Researcher: The target is a bacterial NFACT RNA-binding domain-containing protein, with this sequence: MMPEVFEYVLPGDWIVLAGKTDADNDRLSLKIAKSDDWWFHVRGMPGSHVILRAKKGVEPDRETLKRAAAIAAYHSKARNGGVVAVSCTQARYVSKPPGAKPGTVSIRKEIVLKVHPGIEER

The starting nanobody, numbered sequentially along its chain, is: QVQLVESGGGLVQAGGSLRLSCAASGYTSSIDWMGWYRQAPGKERELVAGIDTDDGSTYYADSVKGRFTISRDNAKNTVYLQMNSLKPEDTAVYYCAASPRGRLGDLYWGQGTQVTVSS

Predicted structure:
């Protein structure tokens, strides 16, 4: 089943998907995301799982990664605040621990991006 | 695995100050973020301030920026919330929270401490 998501297009035609509910987040992260897609979630608070769709043979630059991270911050409890830390990894490093509640996942090999919340597509 | 105990709440007049403490115990190496939420009657719980326990970077909600300061004593696994220039709208139960390292979407919670700001 397809999750309900917000969809954004960033400069360079990068596609970003943000889950709407805990169940949508699980489906997006574990079923829809492909191994090389980039995955984002705010640290230390509830928020959407956010996917930046990978492009074959193309690495996103840091500005593209930060824009996707800013979308994750926008879809979080940090929306109305300042700079927030966002975990970023690839979808292959995201897994569901046995018995975990919807929206709860484990991640590995993260980098951390510091961003202001925002949805600036251009 | 991790227990969080808040202290420092109470009744204070508008314009006053309070300092909240949250001591973490147990397997504290398993957390990488600590922070404060608050919940006023009839309202949803909101994030007030947070601190990354690895690099010390901080977050503040716009409603408290410039008035509240979060800090951490790494040696004691304790975070503090210094609340200055308190307003009646700051009245809430304040909850300490901590995030498990490498597991997102779930938080450890304290039991809460009441802060009441009178006019």
């Amino acid at each position: 089943m397809m999750p309900e998501v917000f969809e954004y297009v960033l400069p360079g035609d990068w596609i970003v998907l943000a889950g709407k509910t805990d169940a949508d987040n699980d489906r997006l992260s574990l079923k829809i995301a492909k191994s090389d897609d980039w995955w984002f979630h705010v640290r230390g608070m509830p928020g959407s799982h956010v996917i930046l769709r990978a492009k074959k043979g193309v690495e996103p630059d840091r500005e593209t990664l930060k824009r996707a991270a800013a979308i994750a911050a926008y879809h979080s409890k940090a929306r109305n605040g300042g700079v927030v830390a966002v975990s970023c990894t690839q979808a292959r490093y995201v897994s569901k621990p046995p018995g975990a509640k919807p929206g709860t996942v484990s991640i590995r090999k993260e980098i951390v991006l510091k961003v202001h919340p925002g949805i600036e597509e251009r | 695995q991790v227990q969080l105990v808040e202290s420092g709440g109470g009744l204070v007049q508008a314009g006053g100050s309070l300092r909240l403490s949250c001591a973490a115990s147990g397997y504290t190496s398993s957390i990488d973020w600590m922070g404060w939420y608050r919940q006023a009657p009839g309202k949803e719980r909101e994030l007030v301030a947070g601190i990354d326990t690895d690099d010390g970077s901080t977050y503040y909600a716009d409603s408290v920026k410039g008035r509240f300061t979060i800090s951490r004593d790494n040696a004691k696994n304790t975070v503090y919330l210094q609340m200055n220039s308190l307003k009646p709208e700051d009245t809430a139960v304040y909850y300490c929270a901590a995030s498990p390292r490498g597991r997102l979407g779930d938080l450890y919670w304290g039991q809460g401490t009441q802060v009441t700001v009178s006019s």

Modeller: Every structure and every effect on binding here comes from computation, not from experiment.

Researcher: The first variant combines D52E in CDR2 with D106S in CDR3. D52 forms a salt bridge with target R43, and D106 with target K101. Would the pair leave binding unaffected?

Modeller: No, predicted binding rises, and this becomes the reference, the design on which further substitutions are made. E52 keeps the salt bridge and also packs against target R43 and A85, plausibly through its longer reach. Binder S106 gives up the K101 bridge, binder R103 gains a hydrogen bond to target S106, and binder Y59 loses its packing on target G82. Neither substitution can be credited alone.

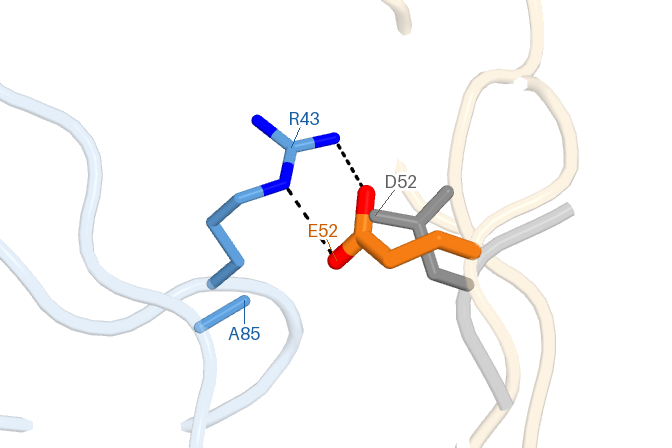
D52E beside target R43 and A85, with the old side chain gray, the new one orange and target residues blue. Throughout, dashed lines are the polar contacts of just the one model drawn; the text counts only contacts that most of the models share.

Researcher: L104 in CDR3 packs against target W39, H41 and I107, and its backbone pairs with that of target V105. How does L104K change affinity?

Modeller: It is predicted to lower it. Lysine keeps those contacts and adds a hydrogen bond to target S87 and a salt bridge with target E110. However, it approaches the positive target R43, and binder R103 loses its hydrogen bond. Repulsion and the cost of partly burying a charge may outweigh the gains.

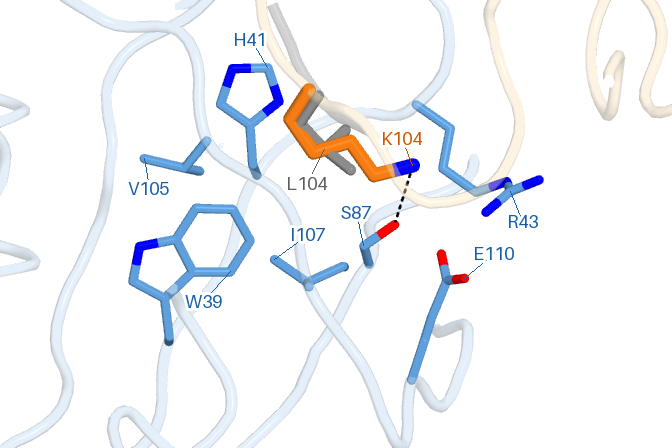
L104K among target W39, H41, R43, S87, V105, I107 and E110.

Researcher: R103 in CDR3 lies against target P97 and T104 and hydrogen-bonds to target S106. How does R103S stack up against the reference?

Modeller: Behind it in predicted binding. No reliable pose emerges, so I can only infer that serine is too short to replace arginine's contacts.

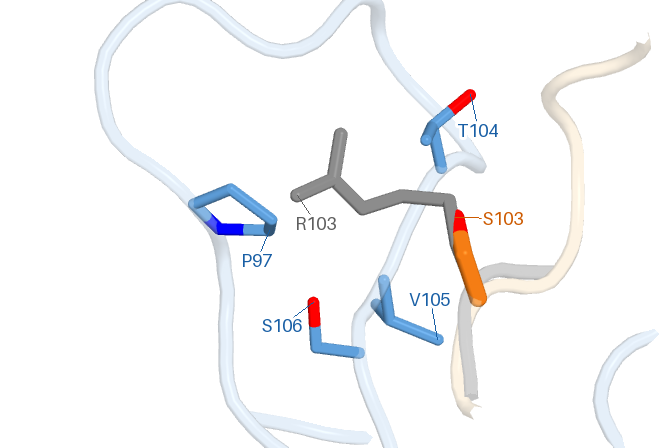
R103S with target P97, T104, V105 and S106.

Researcher: Y59 in CDR2 rests on target A78, G81 and V84. Is it true that Y59L would leave binding unaffected?

Modeller: Yes, essentially unaffected in the prediction, and the reference keeps tyrosine. Leucine only grazes target M45 and V83, and binder R103 loses its hydrogen bond. The contacts don't explain why these losses cost so little.

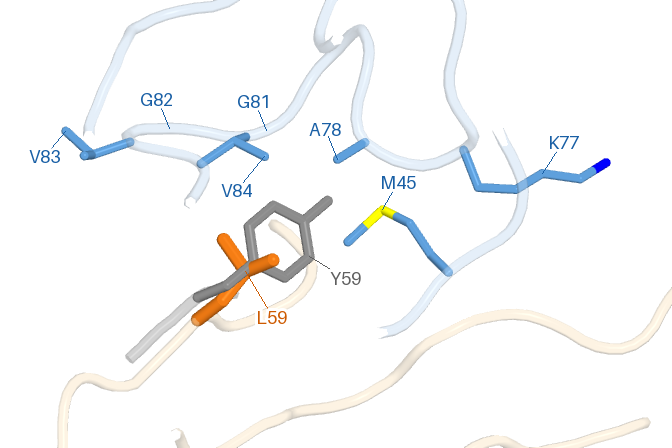
Y59L with target M45, A78, G81, V83 and V84.

Researcher: S57 in CDR2 hydrogen-bonds to target K114. What does S57K do to affinity?

Modeller: Computed affinity falls sharply, and the variant cannot be placed with confidence. A likely reason is that a long, positive side chain now faces the target's lysine, where a small hydroxyl fitted without repulsion.

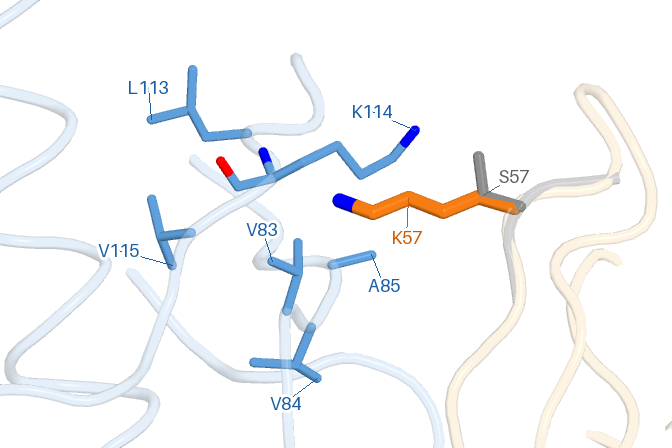
S57K laid onto the earlier design's pose, near target V83, V84, A85 and K114.

Researcher: G105 in CDR3 hydrogen-bonds through its backbone to target T104. How does G105Q compare with the reference?

Modeller: Far behind it in predicted binding, with no dependable pose. Glycine takes little room and allows backbone angles that other residues resist, so glutamine may crowd the site or distort the loop.

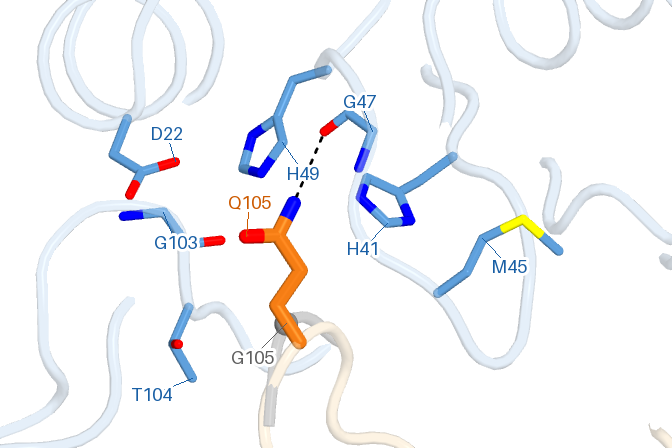
G105Q with target H41, M45, H49, G103 and T104.

Researcher: W33 in CDR1 lies against target G44. Would binding be unaffected by W33S?

Modeller: Yes, modelled binding is about the same, and tryptophan stays. Serine hardly reaches G44. Binder R45 and L47 gain contacts with target K77, and binder Y59 with target G82, while binder D32, E52 and R103 each lose a contact. These shifts may cancel out.

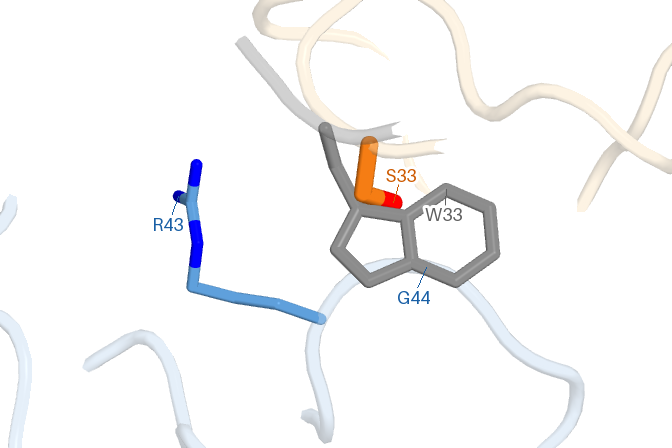
W33S beside target R43 and G44.

Researcher: How does affinity respond if that same tryptophan on target G44 becomes leucine, W33L?

Modeller: It is predicted to drop steeply, and the pose is uncertain. Since serine is tolerated, lost bulk alone cannot be the cause. Leucine's branched shape may fit poorly against this target loop.

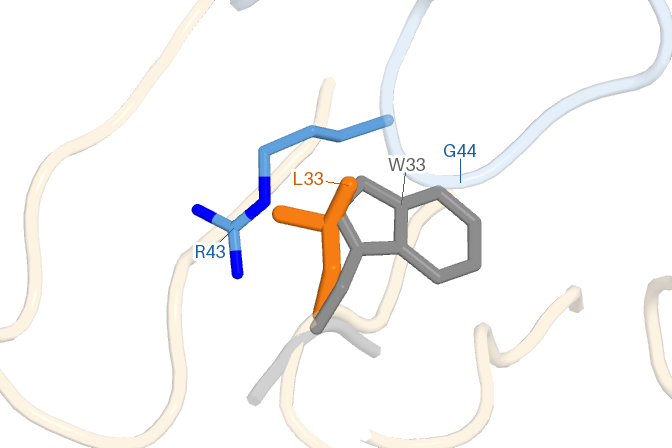
W33L beside target R43 and G44.

Researcher: Back to binder R103, which contacts target P97, T104 and S106. Where does R103Y stand against the reference?

Modeller: Behind it in computed binding. Tyrosine retains only the packing against P97. Its rigid ring seemingly cannot follow the surface and supply a hydrogen bond as the flexible arginine does.

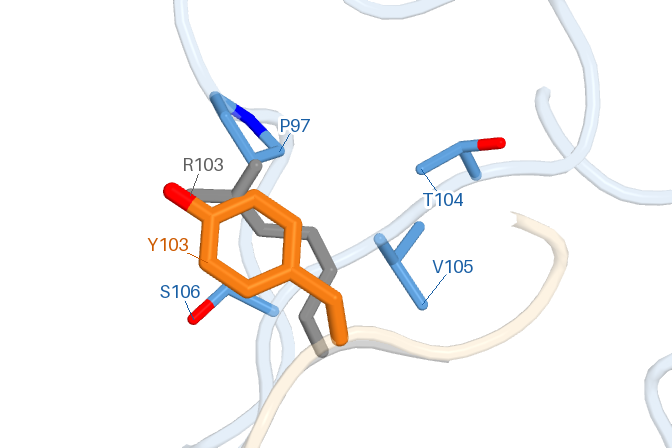
R103Y with target P97, T104, V105 and S106.

Researcher: L107 in CDR3 packs against target G44. Is it true that L107Q would make no difference to binding?

Modeller: No, predicted binding rises greatly, and this variant becomes the reference. Glutamine hydrogen-bonds to the G44 backbone. Binder S99 does too, and binder Y59 bonds to the backbone of target A78. Binder Y37 loses its bond to G44, while binder D32 loses a backbone bond to target R43 and an unfavorable approach to target E110. Glycine offers mostly backbone, so an amide probably suits it better than leucine's hydrocarbon does here.

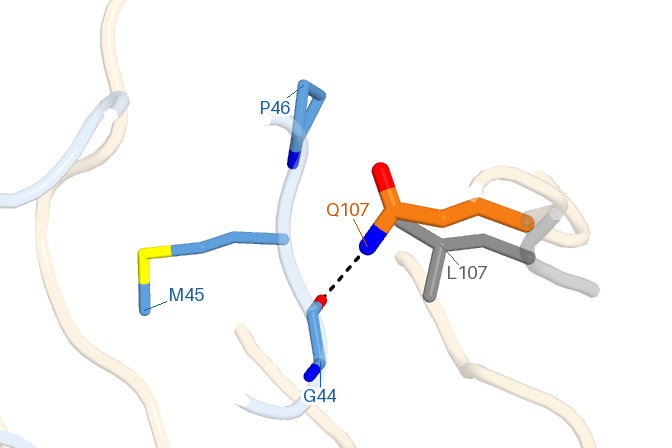
L107Q with target G44, M45 and P46.

Researcher: In this reference, binder R103 packs just against target P97. How does R103S change affinity now?

Modeller: The prediction is again lower. Serine merely brushes target T104 and V105, which supports the idea that reaching P97 is useful.

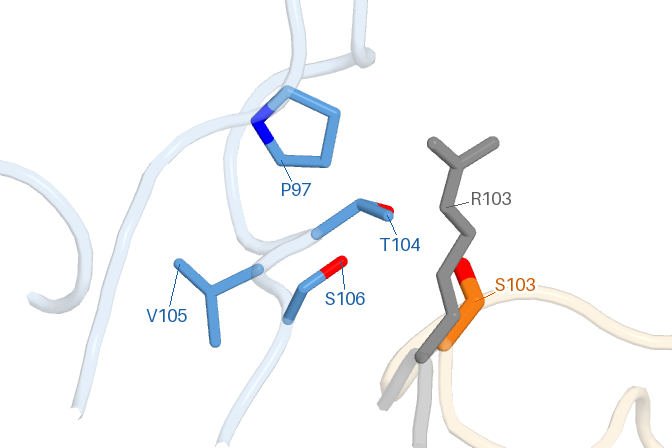
R103S near target P97, T104, V105 and S106.

Researcher: Binder W33 still rests on target G44. How does W33Y stack up?

Modeller: Ahead in predicted binding, so it is carried into the reference. Tyrosine keeps the G44 packing, and the backbone of binder framework residue R45 gains a hydrogen bond to target K77. A smaller flat ring may settle better against the loop. The R45 bond also appears with W33S, without a net benefit, so it is unlikely to be the whole explanation.

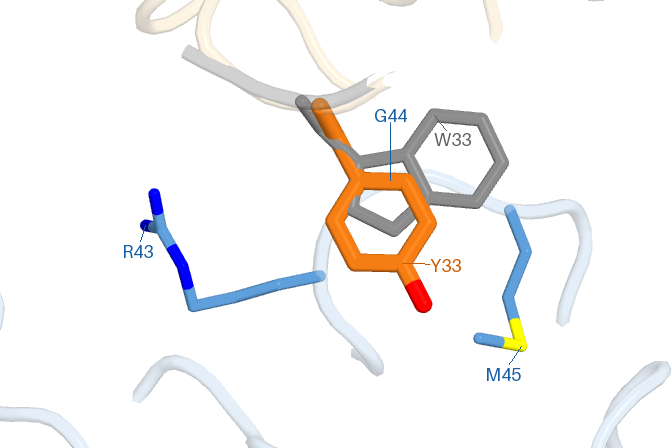
W33Y with target R43, G44 and M45.

Researcher: Binder Y59 now packs against target A78, G81, G82 and V84, and hydrogen-bonds to the backbones of A78 and G81. Would Y59D leave binding as it is?

Modeller: No, binding is expected to fall a long way, and no trustworthy pose is found. Given that leucine is tolerated in an earlier reference, this patch probably accepts nonpolar bulk but not a short, charged side chain that is costly to strip of water.

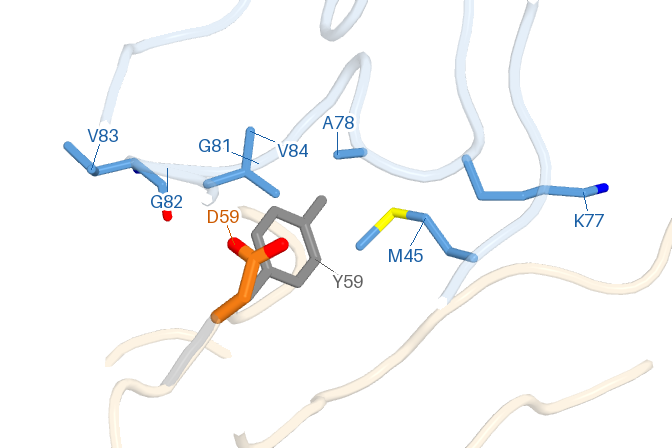
Y59D laid onto the earlier design's pose, near target A78, G81, G82 and V84.

Researcher: Binder L104 still contacts target W39, H41 and I107 and pairs with the target V105 backbone. What does L104T do to affinity?

Modeller: It raises predicted affinity, and the reference takes it up. Threonine keeps the W39 and H41 contacts and the backbone pairing, and packs against V105 in place of I107. It adds hydrogen bonds to the backbones of target G103 and V105. Its own backbone bonds to target T104, as binder G105 loses that bond. A compact, neutral side chain seems able to pack here while satisfying nearby polar groups.

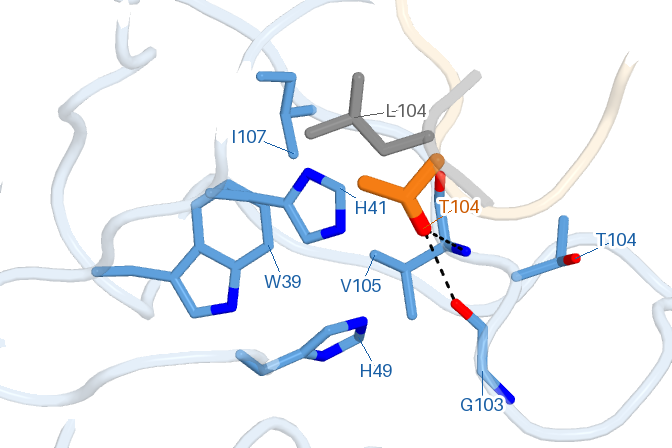
L104T among target W39, H41, G103, T104, V105 and I107.

Researcher: With that neighbor changed, binder R103 still leans on target P97. How does R103Y compare with this reference?

Modeller: Far behind in modelled binding, this time without a credible pose. Serine and tyrosine each fall short in both backgrounds, suggesting that arginine's length, flexibility or charge matters, though the contacts cannot say which.

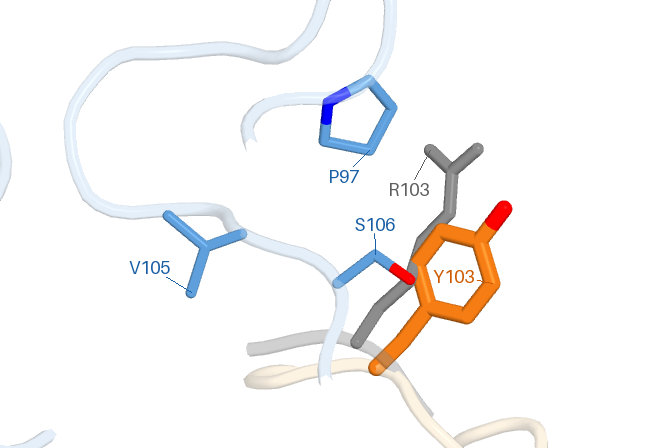
R103Y with target P97, V105 and S106.

Researcher: T58 in CDR2 makes only glancing contact with target V83. Is it true that T58H would leave binding unaffected?

Modeller: No, predicted binding drops heavily. Histidine also just skims V83, but neighboring binder Y59 loses its hydrogen bonds to target A78 and G81 and its packing on target G82. Threonine may act indirectly, by holding this stretch of the binder in position.

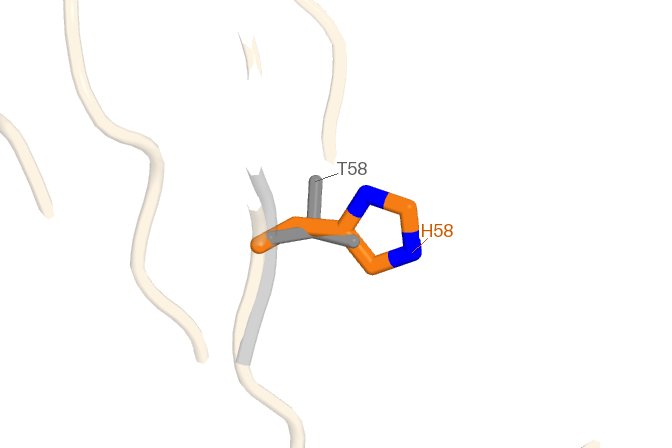
T58H, with no target residue close enough to be drawn.

Researcher: Binder Y33 now lies against target G44 and M45. How does Y33L change affinity?

Modeller: It lowers computed affinity by a wide margin. Leucine keeps only the G44 contact. Binder L47 and E52 lose their packing on target K77 and R43, respectively, and binder Y59 loses its bond to target A78. As with W33L, the branched shape may fit poorly, here apparently unsettling the wider interface.

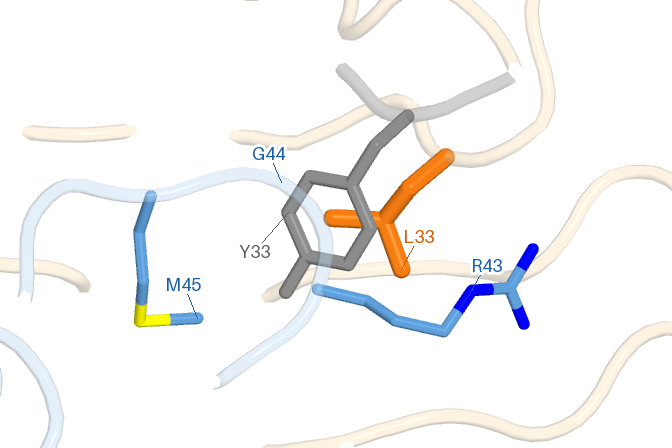
Y33L with target R43, G44 and M45.

Researcher: S99 in CDR3 packs against target G44 and hydrogen-bonds to its backbone. How does S99N fare against the reference?

Modeller: Behind it in predicted binding. Asparagine still packs there but loses the hydrogen bond. Binder Q107 also loses its bond to G44, and binder Y33 its contact with target M45, although binder G105 regains its bond to target T104. The larger amide probably disrupts a closely spaced network.

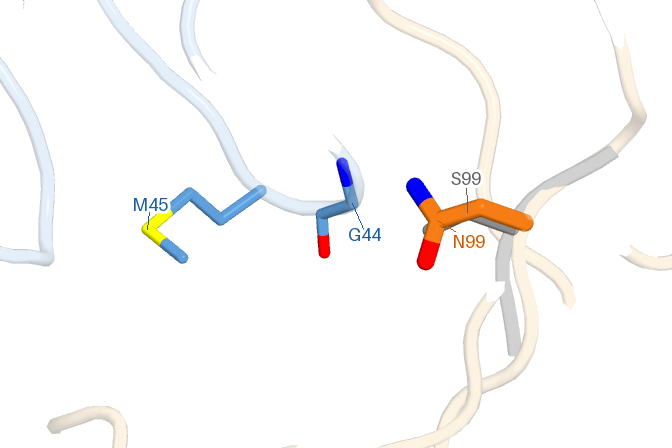
S99N beside target G44 and M45.

Researcher: Which design comes out best overall?

Modeller: The one carrying W33Y, D52E, L104T, D106S and L107Q, which is predicted to bind far better than the start and has a confidently modelled interface. Its sequence is: QVQLVESGGGLVQAGGSLRLSCAASGYTSSIDYMGWYRQAPGKERELVAGIETDDGSTYYADSVKGRFTISRDNAKNTVYLQMNSLKPEDTAVYYCAASPRGRTGSQYWGQGTQVTVSS

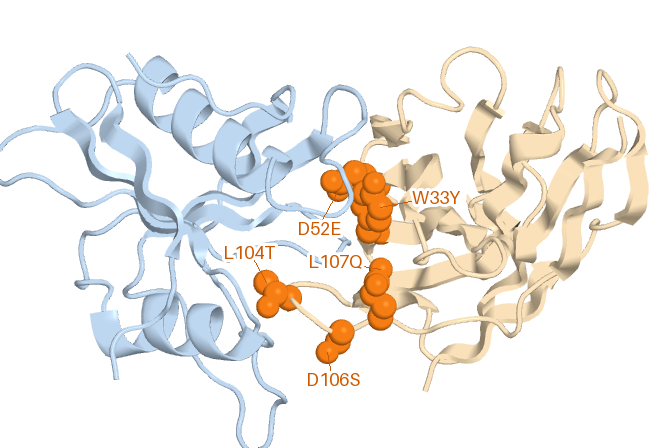
The final complex, with the target pale blue, the binder pale orange and side chains that differ from the start as orange spheres.

Researcher: What does this target want from a binder?

Modeller: The predictions favor neutral polar side chains sized to reach its exposed backbone. Around target G44 and M45, that means binder Q107 and S99, with the flat ring of Y33 alongside. Beside target W39, H41 and V105, it means threonine at binder position 104, flanked by R103 reaching target P97 and by glycine at 105.

They also favor acidic or small polar partners for the target's positive residues: binder D32 and E52 for R43, and binder D55 and S57 for K114, though E52 is only assessed together with D106S. Binder Y59 covers the target segment from A78 to V84, apparently supported by T58, while binder Y60 and D62 pair with its backbone.

The predictions argue against lysine at binder positions 57 and 104, aspartate at 59, leucine at 33, and serine or tyrosine at 103. They also disfavor the larger side chains tried at 58, 99 and 105, even where the original residue scarcely meets the target.